# Substitutions in a nanobody directed at a histidine kinase

The binder covers a helical surface on a histidine kinase from Oceanospirillaceae, where methionine, leucine and valine side chains lie beside acidic residues and an asparagine. The binder is a 117-residue nanobody (VHH), and the target sequence may represent a single domain of the kinase. All structures and outcomes here are computed, not measured: effects on binding are inferred by scoring the interfaces of modelled complexes.

Target sequence: MSQLAAHFDQEALSMLQEVMDDEFPELVDVYLRDSDQRLPLLHQAIAAESADDIRELAHSFKGASSNVSAHVLAELCFGLEKAGRDNELANVQEQLSDIEREYHQVKSLLQGMING

Starting nanobody: QVQLVESGGGLVQAGDSLRLSCAASGRGSFGLIAGWFRQAPGKERERVASIHRVLGITDYADSVKGRFTISRDNAKRTLYLQMNTLKPEDTAVYYCAASYLTDWKYWGQGTQVTVSS

Computed backbone of the complex, before any changes:
């Protein structure tokens, strides 16, 4: 079973690579830079118990992850977005840990694709 | 850096059609999402249309649905806006723009469209 299938919509990812062609590395670089900046902001929002900030940051992370075909990460971000929307913050730290773990896998795989 | 240059603007009568073009030159192209924006005097810039490079999905402002069509030619690195049934309310400077993800980072300098009654 492909490592990619555990984290990405493989058909969407293949099409993304084909259409973006020589711009795929730049797309990945932008995604990773933006995502790396979001994680500390999410930690700050959770520490501040700011449901609105959690919702907005998770929504943005969900959209960006969908655009790189990382559907598993996008689904996790949707869960955190919903937690912020519903002001149900009891488990948001654990949700962020799951997001970070998945993001690490997504990041490693995307980097391998632009370096290979 | 990519440079975006619009062309095709001008003065037309209400009911006329125009086709705007946006050429990408230099390094890069239109990223993942390309779009057209417009700004009328004294108003905020508004998105008119956008197109997703991979999915081909288009989105339009309500005020132009059914009259405007966005398209792109990846081989020519050109984005188009076909504007039919133009109205005086469409008078604006039109900009093309490009986004890799969420932020519209790259902009053309604009082309004036003026629609007289």

Numbering is sequential along each chain and follows no antibody scheme. In the starting nanobody's CDR1, S29 makes a backbone hydrogen bond to target E23, and L32 rests against target N67. In CDR2, R53 and V54 cover target M15, L16, V19 and M20. In CDR3, Y100 and L101 lie over the region around target L27 and V30.

Each candidate is built on and compared with the working design, the best one so far, which is replaced only by a superior candidate. Substitutions always refer to the binder.

## 1. R53Y and Y100R

The pair R53Y and Y100R is predicted to be damaging and is not kept. Binder R53 originally contacts target V19 and M20, hydrogen-bonds to the V19 backbone and forms a salt bridge with E23. Binder Y100 spans target M20, E23, E26, L27 and V30 and hydrogen-bonds to E23. The candidate cannot be placed reliably, so its contacts are unknown, although arginine plausibly suits the partly nonpolar tyrosine site poorly.

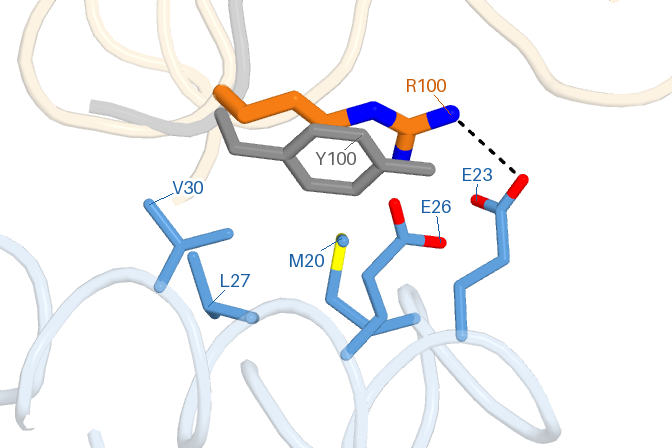
Y100R beside target M20, E23, E26, L27 and V30, with the old side chain in gray, the new one in orange and target residues in blue. Throughout, dashed lines are the polar contacts of just the one model drawn; the discussion ignores those that don't recur across predictions.

## 2. I33F

I33F is predicted to be tolerated, leaving the score about level. Isoleucine has no consistent target contact, whereas the larger phenylalanine reaches target N67. Meanwhile, binder Y100 stops packing against target E23, which may offset the gain. The starting sequence remains the working design.

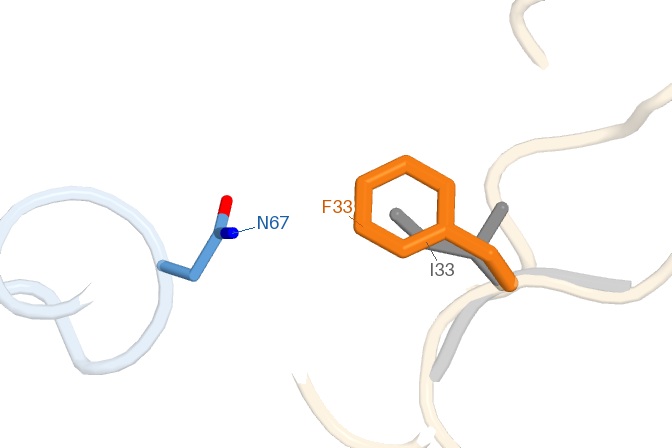
I33F beside target N67.

## 3. S29R and V54T

With S29R and V54T, the candidate is far superior by the score and becomes the working design. In place of serine's backbone hydrogen bond, R29 lies along target E23 and forms a salt bridge with E26. T54 retains target L16 and V19 but gives up M15.

Elsewhere, binder F30 gains a backbone hydrogen bond to target E23, binder L32 reaches target L27, and binder H52 hydrogen-bonds to target N67, while binder R53 leaves target M20. Charge pairing with the acidic patch is an appealing explanation, though the two substitutions are not separated here.

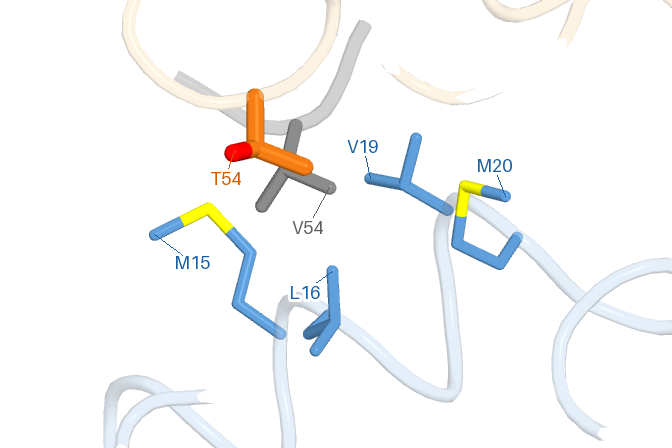
V54T beside target M15, L16, V19 and M20.

## 4. H52Q, R53I and T54H

Together, H52Q, R53I and T54H are predicted to be severely damaging. The original CDR2 residues supply a hydrogen bond to target N67 (H52), contact with target V19 and a salt bridge to E23 (R53), and packing against target L16 and V19 (T54). The altered loop yields no dependable model of the complex, so the loss cannot be assigned to one position.

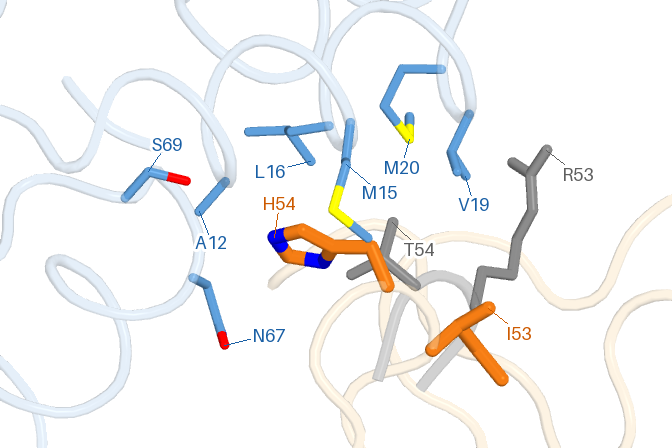
T54H and R53I among target residues including M15, L16, V19, M20 and N67.

## 5. F30A, T54V and L55T

The combination of F30A, T54V and L55T is predicted to be advantageous, and all three are carried forward. A30 preserves the backbone hydrogen bond to target E23, which requires no aromatic ring. V54 regains target M15 alongside L16 and V19, and position 55 has no persistent contact before or after. Exchanging threonine's hydroxyl for a methyl may suit this hydrophobic patch, although its contribution is not isolated.

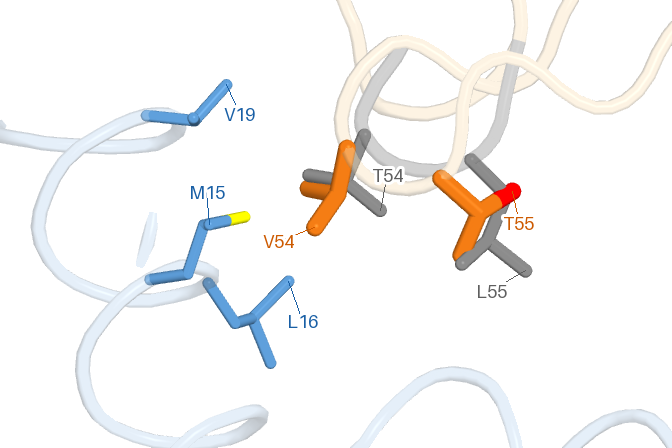
T54V and L55T with target M15, L16 and V19.

## 6. V54P

V54P alone is superior by the score and enters the working design. Proline keeps contact with target M15 and V19 but loses L16, and the hydrogen bond from binder H52 to target N67 disappears. The contacts therefore do not explain the gain. Proline may restrain CDR2 in a useful shape while still presenting a nonpolar surface.

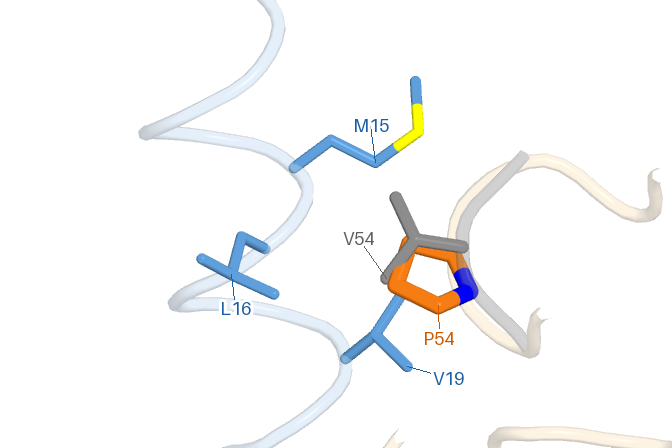
V54P beside target M15, L16 and V19.

## 7. P54V, Y100V and L101I

This candidate, carrying P54V, Y100V and L101I, is far inferior by the score. Of the tyrosine's broad footprint, V100 retains only target V30. L101 in the working design meets target V30, D34 and A64, whereas I101 meets L27, Y31 and A64. V54 recovers target L16.

Binder G31 also loses its backbone hydrogen bond to target E23, and binder R53 trades target V19 for a salt bridge with E23. The smaller side chain at position 100 is a likely contributor to the decline.

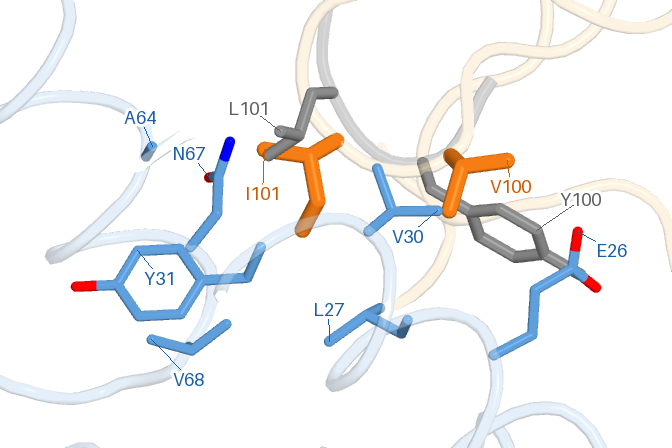
L101I and Y100V among target residues including L27, V30, Y31 and A64.

## 8. A30S, G31P and P54V

A30S, G31P and P54V are jointly predicted to be highly damaging. Both A30 and G31 make backbone hydrogen bonds to target E23, but S30 only grazes it and P31 has no stable contact. Proline lacks an amide hydrogen and restricts the backbone, so it may disrupt this arrangement. Binder R29 also loses its packing with target E23. New contacts from binder V54 to target L16, and from binder I33 and H52 to target N67, do not compensate.

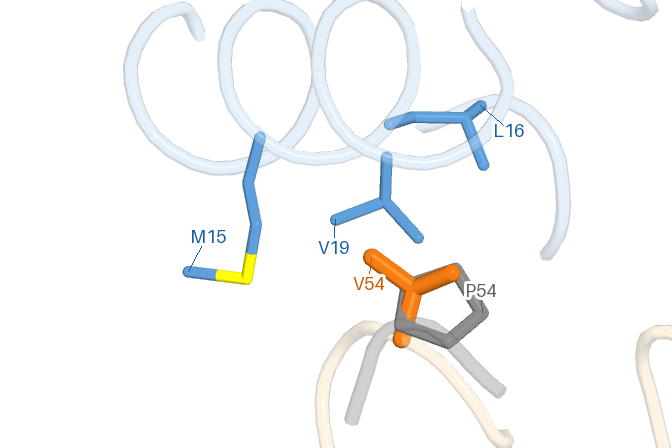
P54V beside target M15, L16 and V19.

## 9. G28S and R29F

Pairing G28S with R29F gives a markedly inferior score. Position 28 loses a marginal contact with target E23. F29 makes a backbone hydrogen bond to target E23 but lacks arginine's packing there and its salt bridge to E26. The hydrogen bond from binder Y106 to target E26 goes too, suggesting that an uncharged ring serves this acidic patch poorly.

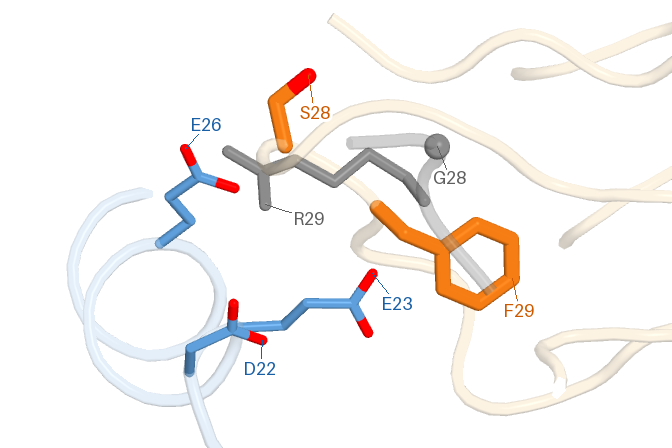
R29F and G28S with target D22, E23 and E26.

## 10. G28S and P54V

The score is inferior when G28S accompanies P54V. Like glycine, S28 stays at the fringe, brushing target D22 and E23. V54 regains target L16, binder H52 again hydrogen-bonds to target N67, and binder L101 exchanges target D34 for L27 and N67. These contacts do not account for the decline. Undoing the proline of candidate 6 could be sufficient, which leaves the effect of G28S uncertain.

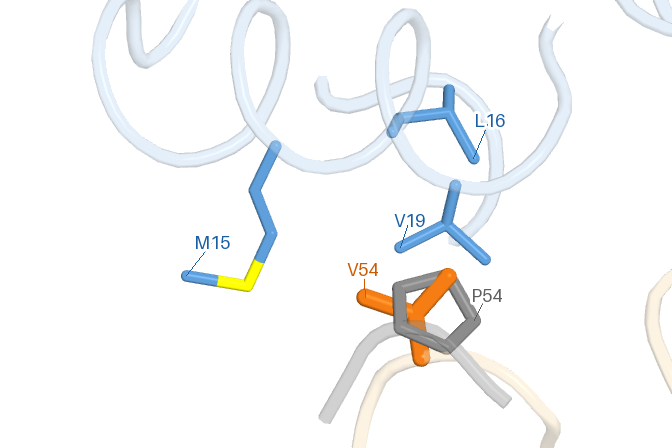
P54V with target M15, L16 and V19.

## 11. Y100V and L101I

Y100V with L101I is predicted to be strongly damaging. The replaced CDR3 residues together cover target M20, E23, E26, L27, V30, D34 and A64, and without them no trustworthy placement emerges. Because P54 is retained, the CDR3 pair from candidate 7 is sufficient for a large loss, though the share of each substitution remains unknown.

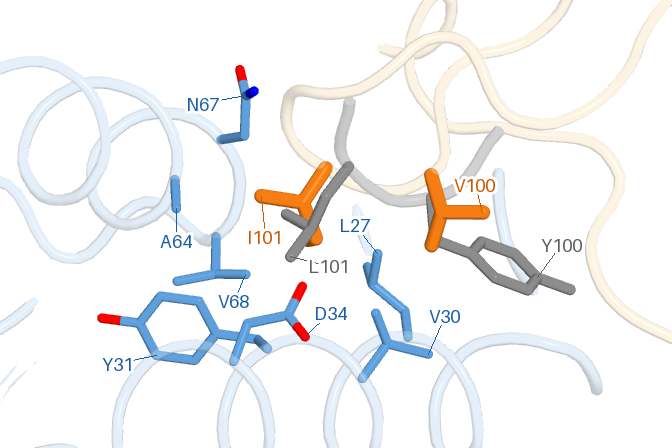
L101I and Y100V among target residues including L27, V30, Y31, D34 and A64.

## 12. R29F and G31Y

Introducing R29F and G31Y makes the candidate far inferior by the score. F29 only skims target E26 and V30, with no salt bridge, and binder positions 30 and 31 both lose their backbone hydrogen bonds to target E23. The nanobody shifts, bringing its A30 onto target L27 and drawing its R53 and P54 off target V19. The bulky rings may prevent CDR1 from settling around the glutamate.

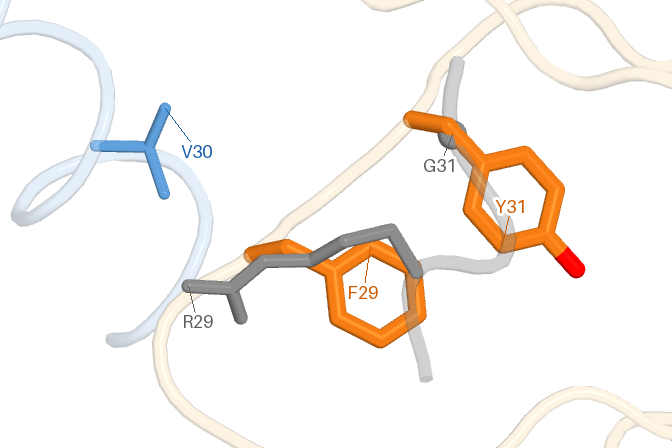
R29F and G31Y near target V30, with the old binder superimposed on the new pose.

## 13. R29F

On its own, R29F is predicted to be severely damaging. Phenylalanine makes only glancing contact with target E23, and target E26 loses both its salt bridge and its hydrogen bond with binder Y106. This isolates position 29 and supports the inference that a long, cationic side chain matters there. R29F could by itself explain much of the loss in candidates 9 and 12.

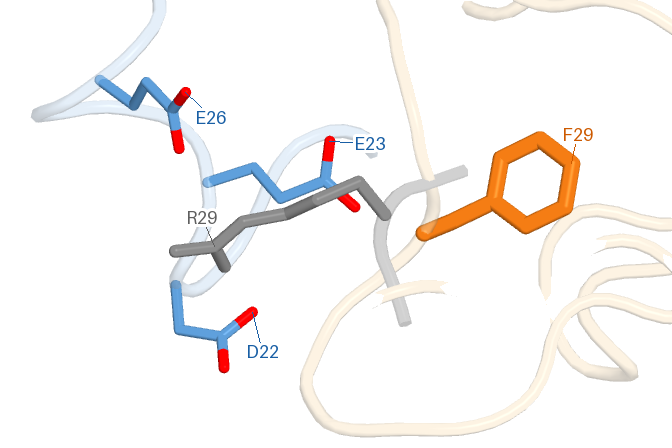
R29F beside target D22, E23 and E26.

## 14. H52Y, Y100V and L101I

The set H52Y, Y100V and L101I is greatly inferior by the score. Where histidine scarcely reaches target N67, Y52 rests against it and hydrogen-bonds to its backbone. I101 contacts target L27, Y31 and A64 and adds a backbone hydrogen bond to N67. However, V100 again retains only target V30, and CDR1 loses its salt bridge to target E26 and its backbone bonds to E23. Gains around N67 apparently cannot replace these interactions.

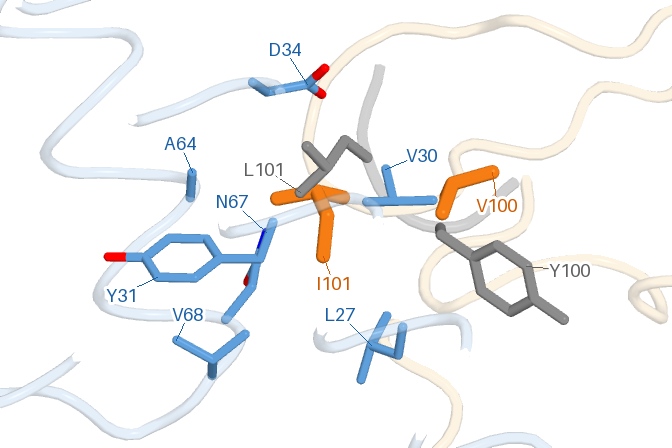
L101I and Y100V among target residues including L27, V30, Y31, A64 and N67.

## 15. G28S, S99A and L101I

In combination, G28S, S99A and L101I are predicted to be very damaging. Position 28 remains marginal, and position 99 has no regular target contact as either residue. I101 keeps target V30 and A64 while exchanging D34 for L27 and Y31. So large a loss is not evident from these contacts. Isoleucine's β-branching or removal of the S99 hydroxyl might disturb the shape of CDR3.

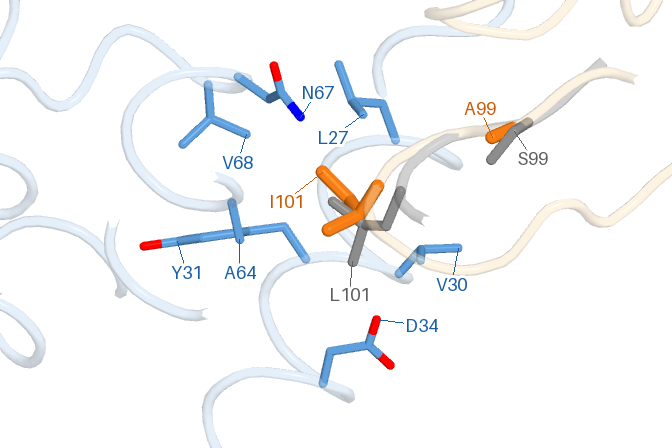
L101I and S99A with target residues including L27, V30, Y31, D34 and A64.

## 16. R29K, A30R and Y106N

R29K, A30R and Y106N produce a candidate that is inferior by the score. K29 and R30 both make backbone hydrogen bonds to target E23, but neither forms a salt bridge with E26. The shorter N106 also loses tyrosine's hydrogen bond to target E26. Positive charge in CDR1 thus seems insufficient unless it is positioned to pair with the carboxylate.

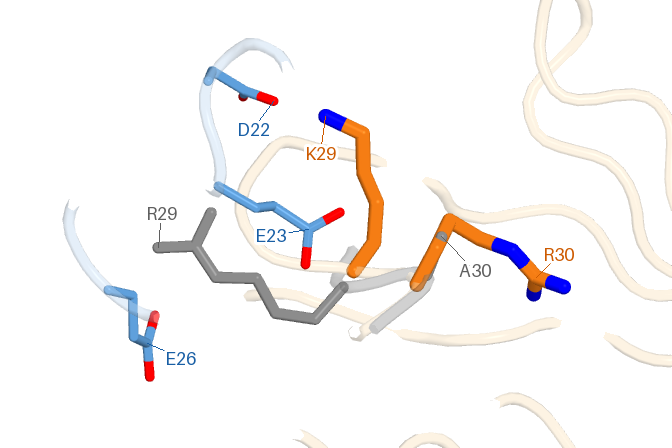
R29K and A30R with target D22, E23 and E26.

## 17. G31Y

The single substitution G31Y is predicted to be highly damaging. Glycine supplies a backbone hydrogen bond to target E23, whereas the tyrosine variant has no reliably modelled position on the target. Together with candidates 8 and 12, this suggests that the loop depends on glycine's small size or backbone freedom.

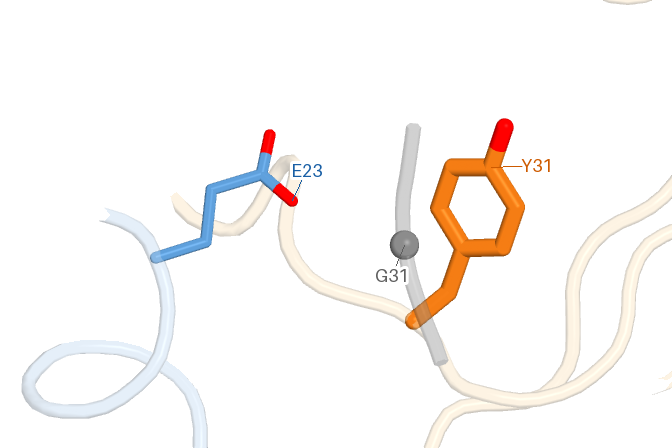
G31Y beside target E23.

## 18. L32F and Y106F

With L32F and Y106F, the score is far inferior. L32 fits among target M20, L27 and N67, and Y106 hydrogen-bonds to target E26. The new complex is too uncertain for contacts to be assigned. Phenylalanine may crowd the leucine site, and it lacks tyrosine's hydroxyl, so either substitution could contribute.

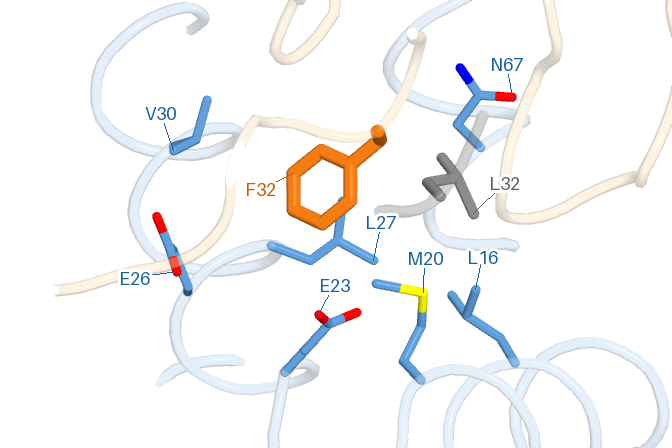
L32F among target residues including M20, E23, L27 and N67.

## The resulting design and the target's preferences

Candidate 6 is the best overall, differing from the start by S29R, F30A, V54P and L55T. It is far superior to the starting nanobody by the score, and its interface is predicted with moderate confidence.

Final nanobody: QVQLVESGGGLVQAGDSLRLSCAASGRGRAGLIAGWFRQAPGKERERVASIHRPTGITDYADSVKGRFTISRDNAKRTLYLQMNTLKPEDTAVYYCAASYLTDWKYWGQGTQVTVSS

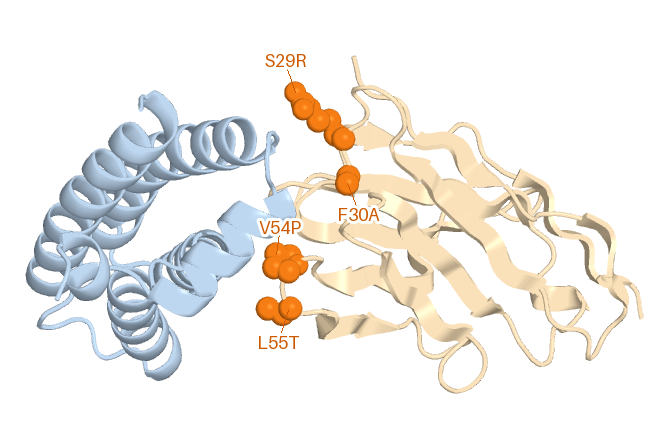
The whole final complex, with the target in pale blue, the binder in pale orange and side chains that differ from the start as orange spheres.

At the target's acidic patch, the predictions favor arginine at binder position 29 to pair with target E26, supported by a hydrogen bond from binder Y106. Target E23 is held by the backbone of binder positions 30 and 31, where alanine suffices at the first and glycine is preferred at the second.

Across the hydrophobic surface, they favor binder Y100, whose ring covers a broad area while the residue hydrogen-bonds to target E23, flanked by leucines at binder positions 32 and 101. The evidence for these three, and for Y106, comes from combined substitutions. Binder position 54 suits a compact nonpolar residue against target M15 and V19, with proline ahead of valine, while binder R53 and framework N74 also contact target V19.

The predictions argue against phenylalanine at binder position 29, tyrosine or proline at 31, the V100 and I101 pairing, and wholesale replacement of positions 52 to 54. They favor preserving the interactions with target E23 and E26 over adding contacts around target N67.